Substitutions in a minibinder against ribosomal RNA small subunit methyltransferase H

The target is bacterial ribosomal RNA small subunit methyltransferase H, or possibly one domain of it. Its binding site spans helices and loops, combining a partly hydrophobic patch with a region rich in lysine and arginine.

Target sequence: MHHPVLLPEVINNLLIKKSGYYIDATFGEGGFAFEILKRGGKVLAIEWDEKQYQIGKVKYQKEIEEKRLKLINENFKKIKKIAQENNFFPVDGILFDLGISMKQLKESGRGFSFKKENEPLDMRISLKLKLKAADLINSLSQEKLYETFAKYSEEIHSLRLVENIILARAVKKIEKVKDLVEIIDKTLGKKDERAYQRIFQGLRITVNEEMENLKKGLEGAAAILNETGRIVVITFHSLEDRLVKNFVKNNNLHFLTKKPIVSKRFSYERSAKLRIISLN

Starting binder, 94 residues: SDKEELGDKVSGFQDDEDATDYSYVRDIIQEAANKLSKSDVLPALKFIRFQLKFAEEEVANSSSGESDDDKERILEIYRIAIELLEERLAELNQ

Folding the sequences together gives this model.
């Protein structure tokens, strides 16, 4: 059983009160939303992945029928519009648990994991997106590929990686997870799971526009937050964390603590950083 | 690889908000840069210059127009790395 990342820390800092209004911007498998509901909070939850949304509707059917949970299949960049359309503001707390769920990683069949060698190189969080990772890697210019990996993967080997991608795609389309892993291996001269993680992350960010979604999501969240409410954000890489820090500074908001809350209780928490944002 | 070591040192200092002793930062990055061959220096320099440009764009997009100390530290670490890589390149071209 996988516990939600930093569960006690998130729940304690949301300051859950009975009949309070809380948004889970990243519903996933519903772990955080369920803990808020157990404590008497009302939850509006957002899930962009249509398959996770449908699973959640079945799993939490009782809470939805009881009108304690409202589950919305949408991109959290629209959080303000969603809250307004559902008369769910101002809110007492908002959670962003970024990245993808363990089920998306292991069971989606969309090539999120470099370990899933035979899966298509897809990486779409929403199947409504028109371009898969494979479409981008086979069509982007050398300049745009370099930008993808240097910027979003922070990969120092990006020049050679891009050269090898272009050479490979001229011979045969890059279609499966294993195709990309083989190009990375050729580039590095070795197997390196940290490099796979960075490169796959950068491609996923590009496919899903994850940085722009986060920026707009945070802007919307701040606009609907109660004066005493908190935004709780879990980030999993430096790009996300820097975006959150920049957002807080640029909008004259405040962190509860100067340094992020971290934990290494479980391997899947290793890169997680928790930040708590307040309006005052 | 030696290029990976350089990258790890740069990112490691940037992730440490208390890494403000730039003479120490400079010494550590210098040691890593000195290991680079000519074929590695140019790609490393291109990468770090790109990262600096991206980080500078983040500062320029600030609503206040002022950078905080952490952003300036991140920029300074990139500038130190660029300077040291340029010095290494000059040495290798002699």
């Amino acid at each position: 059983m996988h516990h939600p990342v930093l569960l006690p820390e998130v729940i304690n800092n949301l300051l859950i009160k009975k009949s309070g209004y809380y948004i889970d911007a990243t519903f996933g498998e519903g772990g955080f939303a369920f803990e808020i509901l157990k404590r008497g909070g009302k939850v509006l939850a957002i899930e962009w992945d249509e398959k996770q949304y449908q699973i959640g509707k079945v799993k939490y059917q009782k809470e939805i029928e009881e009108k304690r949970l409202k589950l919305i299949n949408e991109n959290f960049k629209k959080i303000k519009k969603i809250a307004q359309e559902n008369n769910f503001f101002p809110v007492d707390g908002i959670l962003f648990d970024l990245g993808i769920s363990m089920k998306q990683l292991k069971e989606s069949g969309r090539g999120f994991s470099f370990k899933k060698e035979n899966e298509p190189l897809d990486m779409r969080i929403s199947l409504k997106l028109k371009l898969k990772a494979a479409d981008l890697i086979n069509s982007l210019s050398q300049e745009k590929l370099y930008e993808t990996f240097a910027k979003y993967s922070e990969e120092i080997h990006s020049l050679r990686l891009v050269e090898n991608i272009i050479l490979a795609r001229a011979v045969k389309k890059i279609e499966k997870v294993k195709d990309l892993v083989e190009i990375i291996d050729k580039t590095l001269g070795k197997k390196d799971e940290r490099a796979y993680q960075r490169i796959f992350q950068g491609l996923r960010i590009t496919v899903n526009e994850e940085m722009e979604n986060l920026k707009k999501g945070l802007e919307g969240a701040a606009a609907i937050l109660n004066e005493t409410g908190r935004i709780v954000v879990i980030t999993f890489h430096s790009l996300e964390d820097r975006l959150v820090k920049n957002f807080v500074k640029n909008n004259n908001l405040h962190f509860l603590t100067k340094k992020p809350i971290v934990s290494k209780r479980f391997s899947y928490e290793r890169s997680a950083k928790l930040r708590i944002i307040s309006l005052n | 690889s030696d290029k990976e070591e350089l990258g790890d040192k740069v990112s490691g200092f940037q992730d440490d908000e208390d890494a403000t002793d730039y003479s120490y930062v400079r010494d550590i990055i210098q040691e890593a840069a000195n290991k680079l061959s000519k074929s590695d220096v140019l790609p490393a320099l291109k990468f770090i210059r790109f990262q600096l440009k991206f980080a500078e764009e983040e500062v320029a997009n600030s609503s206040s127009g002022e950078s905080d100390d952490d952003k300036e530290r991140i920029l300074e670490i990139y500038r130190i790395a660029i300077e040291l890589l340029e010095e290494r390149l000059a040495e290798l071209n002699q």

All structures and effects on binding described here are a model's predictions, and none has been measured. Each variant is compared with the parent sequence, meaning the best design so far. Residues belong to the binder unless identified as the target's.

1. Glu58 to Leu is predicted to hurt binding. In helix 3, Glu58 only grazes target Arg242 and Asn246, and with leucine the binder cannot be placed reliably. These polar neighbours may suit a carboxylate better than a hydrocarbon.

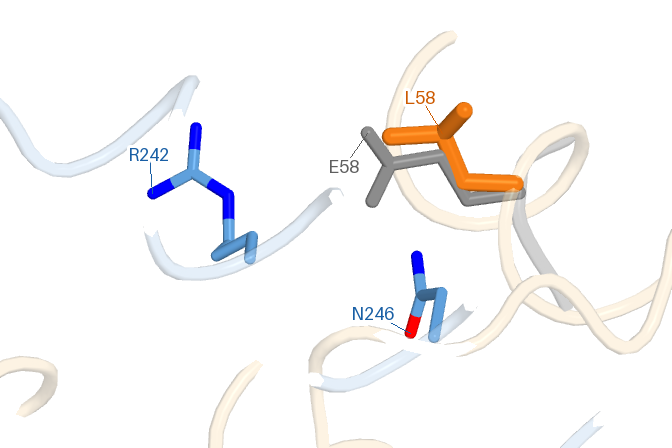
Glu58 to Leu, overlaid on the parent's pose, with the old side chain gray, the new one orange, and target Arg242 and Asn246 blue. Only one of the repeated predictions is pictured each time, with dashes for its possible hydrogen bonds; a bond that most other predictions lack is treated as absent in the text.

2. The Gln51 to Tyr variant's predicted grip is looser than before. Gln51, in helix 3, hydrogen-bonds to the backbone of target Ala150. The variant has no dependable pose, perhaps because a bulky ring cannot reproduce that bond in the same space.

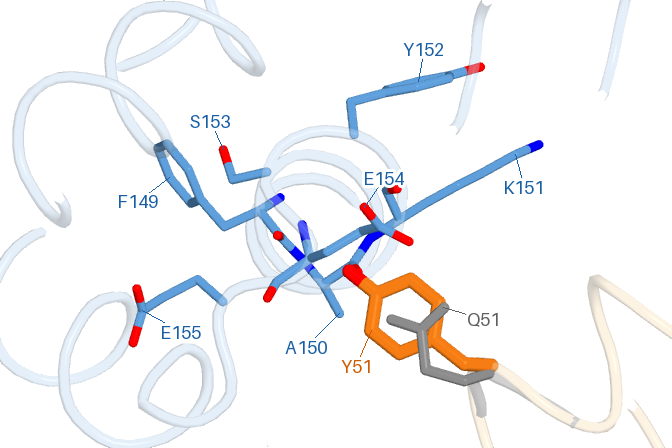
Gln51 to Tyr, overlaid on the parent's pose, beside target residues Phe149 through Glu155.

3. Consider Ile74 to Asp, which leaves modelled binding about the same. This helix 4 position gives up a glancing contact with target Arg242, while Asp68 settles against target Lys249. Ile74 seems to contribute little, and the parent sequence stands.

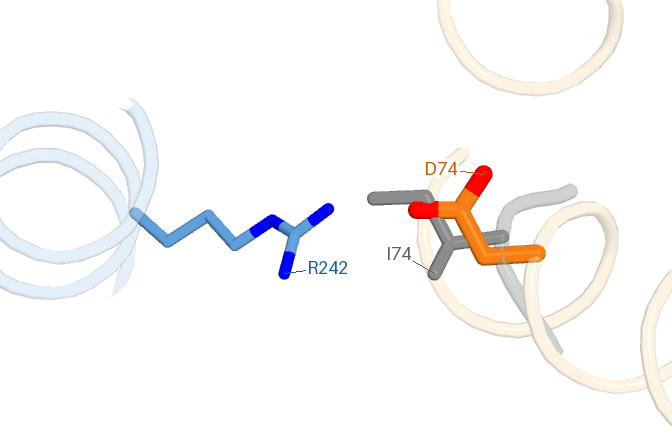
Ile74 to Asp, shown with target Arg242.

4. The variant combining Ser1 to Asp and Thr20 to Ser looks like a worse binder in the prediction. Both are loop residues: Ser1 brushes target His157 and Lys190, and Thr20 has no consistent partner. The variant's placement is uncertain, so the contacts offer no explanation and neither substitution can be blamed alone.

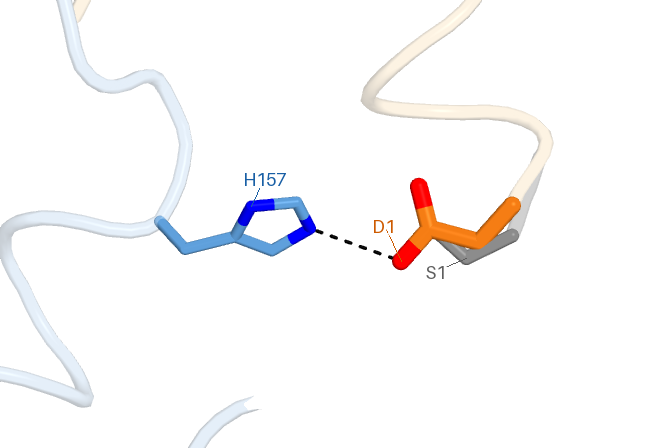
Ser1 to Asp, shown with target His157.

5. With Lys71 to Glu applied, predicted binding is greatly enhanced. Lys71, in helix 4, rests against target Asn246, whereas glutamate lies against target Lys249 and forms a salt bridge with it. Glu66 adds a backbone hydrogen bond to the same lysine. Engaging that residue plausibly explains the gain, and Glu71 is carried forward.

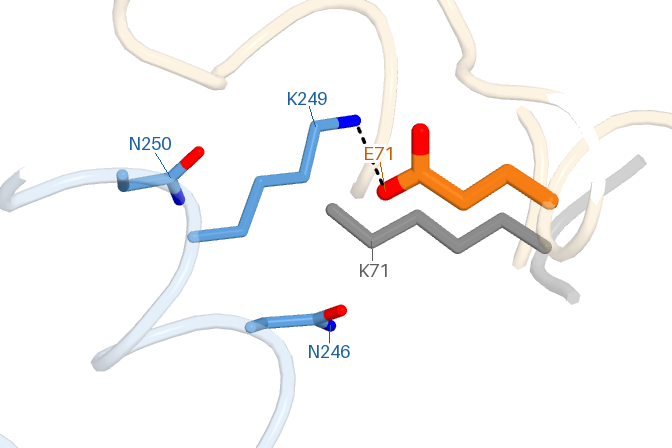
Lys71 to Glu, shown with target Asn246, Lys249 and Asn250.

6. On changing Asp70 to Lys, affinity is expected to decrease. A marginal contact between helix 4 and target Lys245 becomes a close pairing of positive charges. Repulsion probably outweighs a new hydrogen bond from Lys3 to target His157, and Asp70 stays.

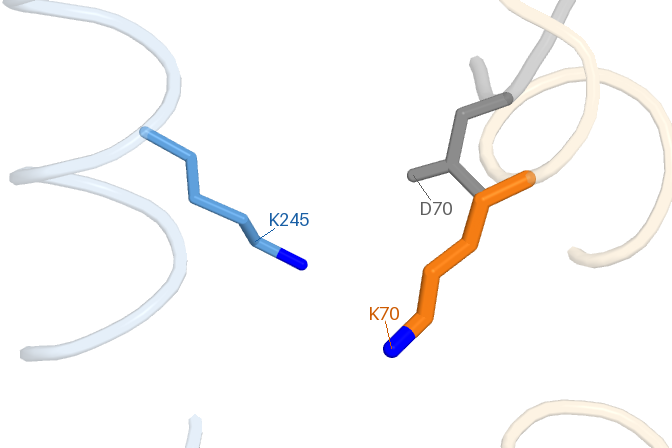
Asp70 to Lys, shown with target Lys245.

7. Glu4 to Asn seems not to matter for predicted binding. In helix 1, Glu4 touches target His157 and pairs with target Lys190, but lies near the negatively charged target Asp192. Asparagine instead hydrogen-bonds to target His157 and Asp192. The lost attraction may offset the relieved repulsion and new bonds, and the substitution is not kept.

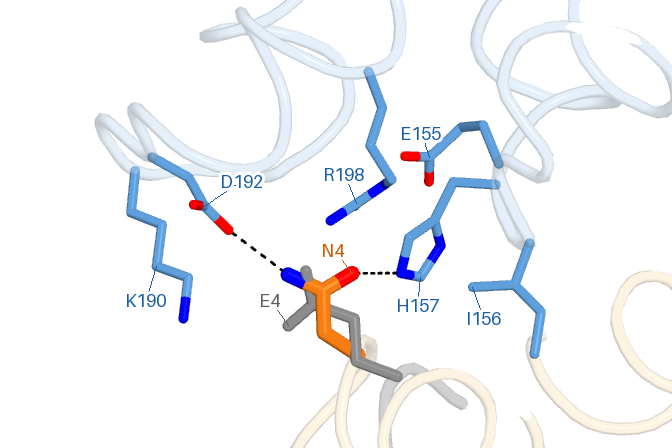
Glu4 to Asn, with target residues including His157, Lys190 and Asp192.

8. The Lys3 to Leu variant's modelled grip is tighter than before. Both side chains reach from helix 1 to target Ile156 and His157. With the partners unchanged, a reasonable inference is that leucine suits the nonpolar isoleucine better than a charged residue does. Leu3 joins the parent sequence.

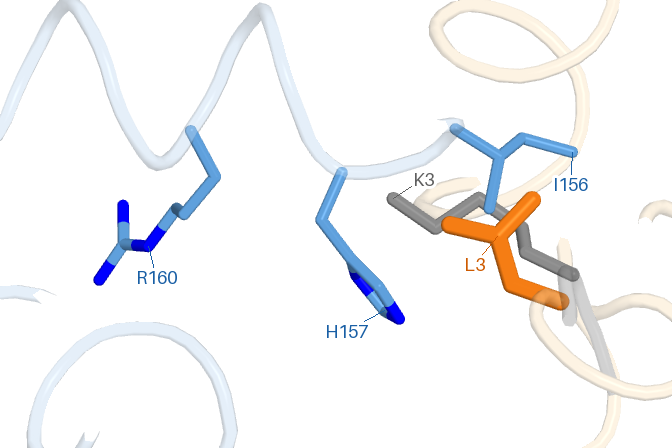
Lys3 to Leu, shown with target Ile156, His157 and Arg160.

9. Take Phe50 to His together with Phe54 to Val, which leaves computed binding about level. In helix 3, His50 keeps the contacts with target Tyr146, Ala150 and Lys151 but drops target Glu147, while Val54 still meets target Lys151. Gln51 loses its hydrogen bond to target Ala150. The surviving packing may be sufficient, but neither substitution is retained.

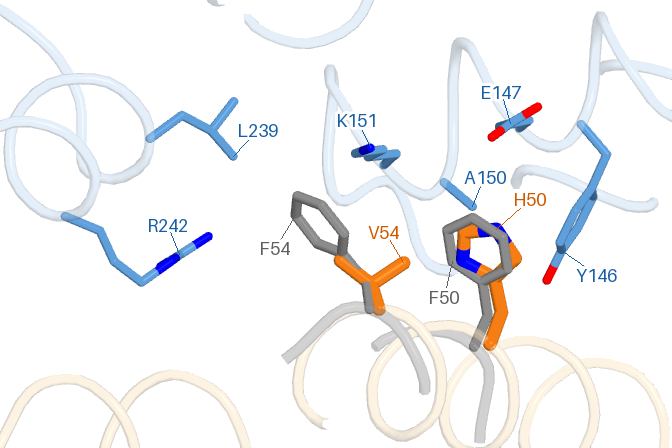
Phe50 to His and Phe54 to Val, with target residues including Tyr146, Glu147, Ala150 and Lys151.

10. The Glu71 to Arg variant looks neither better nor worse than the parent sequence in the model. Arginine exchanges the salt bridge to target Lys249 for hydrogen bonds to target Asn246 and Asn250. Glu66 loses its bond to that lysine, but Asp68 forms a salt bridge with it. Position 71 therefore need not be negative, perhaps provided some acidic residue pairs with target Lys249. Glu71 stays.

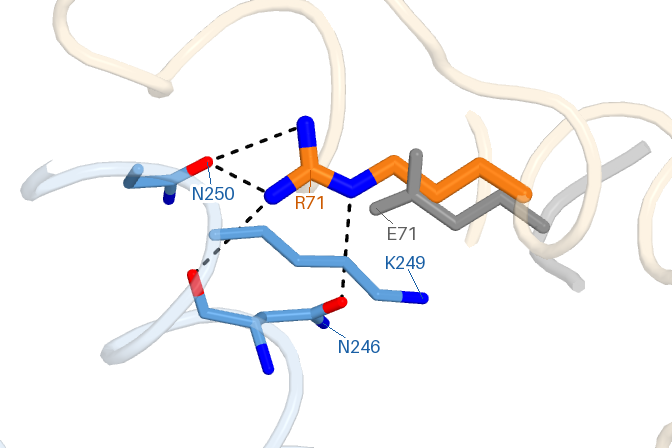
Glu71 to Arg, shown with target Asn246, Lys249 and Asn250.

11. With Phe47 to Val applied, predicted binding is sharply reduced. Phe47, in helix 3, nestles among target Ala150, Glu154, Glu155 and Ile156 and makes a backbone hydrogen bond to target Tyr146. Valine instead meets target Ile156, Ser158 and Leu159. Some contacts appear elsewhere, but Lys46, Phe50 and Ser63 lose theirs with target Tyr146, Lys151 and Asn250, respectively. The large ring apparently seats the whole interface, and it is retained.

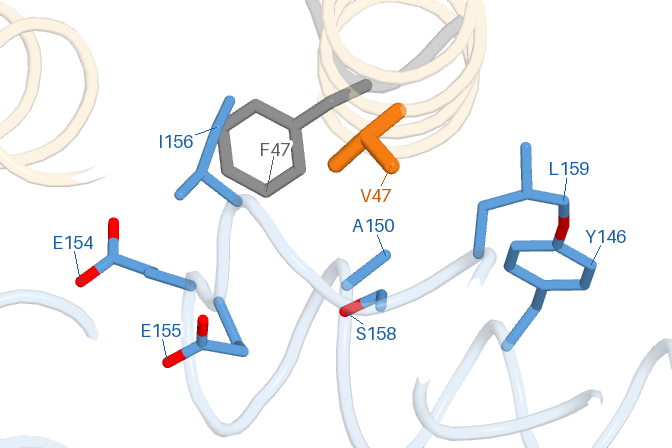
Phe47 to Val, with target residues including Ala150, Glu154, Ile156 and Leu159.

12. On changing Ser11 to Leu, affinity is expected to increase. Serine makes no lasting contact from helix 1, whereas leucine reaches target Glu154, presumably along its nonpolar carbons. Gln14 gains a hydrogen bond to that glutamate, and Asp15 pairs with target Arg242, although it also nears the like charge of target Glu154. Leu11 is carried forward.

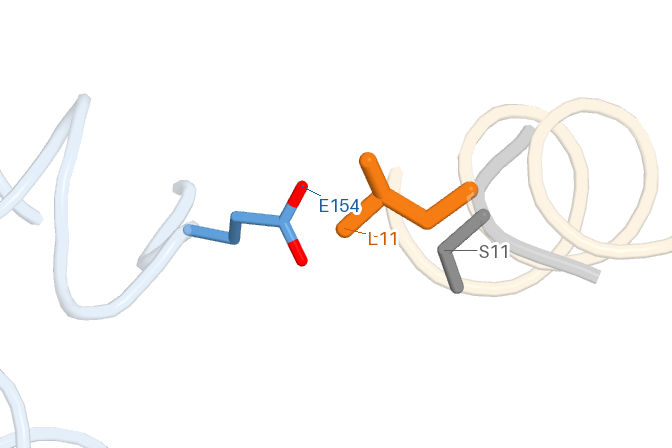
Ser11 to Leu, shown with target Glu154.

13. Glu4 to Ser combined with Phe54 to Glu is predicted to help binding. Ser4 keeps a hydrogen bond to target His157, shedding the packing against it, the salt bridge to target Lys190 and the closeness to target Asp192. Glu54 preserves contact with target Lys151 and adds a salt bridge. Elsewhere, Leu6 meets target Ile156, Ser39 and Asp40 engage target Arg160, and Asp15 leaves both its charged neighbours. Neither substitution is tested alone, so the credit cannot be divided, and both are kept.

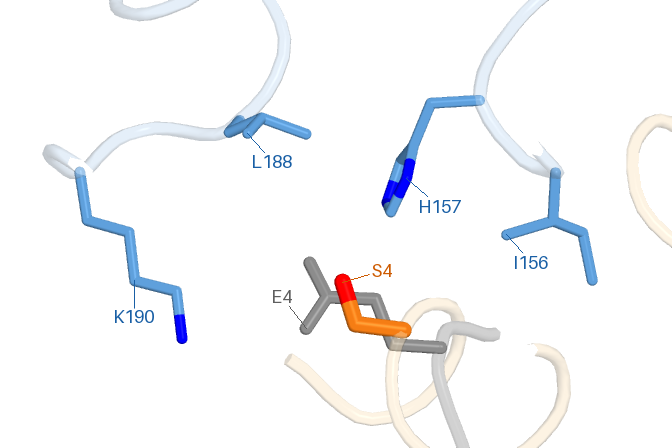
Glu4 to Ser, shown with target Ile156, His157, Leu188 and Lys190.

14. The Ala44 to Tyr variant's computed grip is far looser than before. Alanine, in helix 3, only skims target Ile156. Tyrosine presses against it, but Leu6 loses that same partner and Leu11 parts from target Glu154. The ring probably crowds helix 1 away, and Ala44 stays.

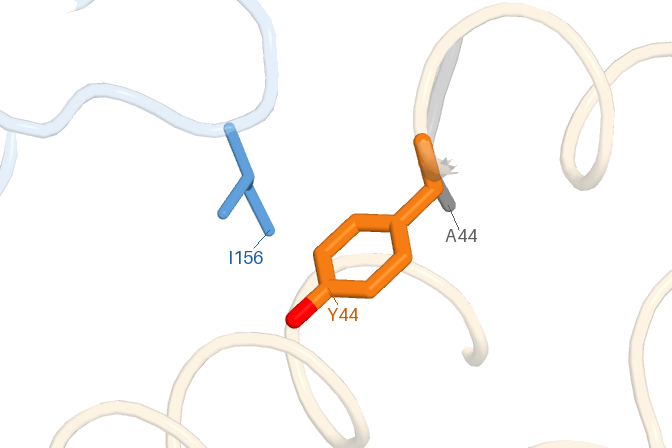
Ala44 to Tyr, shown with target Ile156.

The best design is variant 13, which carries Leu3, Ser4, Leu11, Glu54 and Glu71 and is predicted to bind far better than the start.

Final sequence: SDLSELGDKVLGFQDDEDATDYSYVRDIIQEAANKLSKSDVLPALKFIRFQLKEAEEEVANSSSGESDDDEERILEIYRIAIELLEERLAELNQ

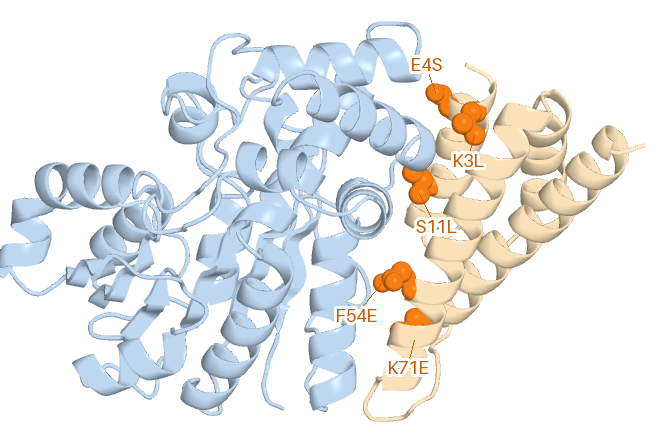
The final complex, with the target pale blue, the binder pale orange, and side chains that differ from the start as orange spheres.

At the core, the predictions favor a large aromatic residue at position 47, a small one at 44 and glutamine over tyrosine at 51. In helix 1 they favor leucines at 3 and 11, against target Ile156 and Glu154, respectively. Positions 4, 50 and 54 appear more tolerant, with a small polar residue at 4 and an acid at 54 favored as a pair.

Toward the target's basic region, the predictions favor keeping Glu58 and Asp70 and giving target Lys249 an acidic partner, either Glu71 or Asp68 when position 71 is arginine. They disfavor leucine at 58, lysine at 70 or 71, shrinking the ring at 47 to valine, and adding bulk at 44.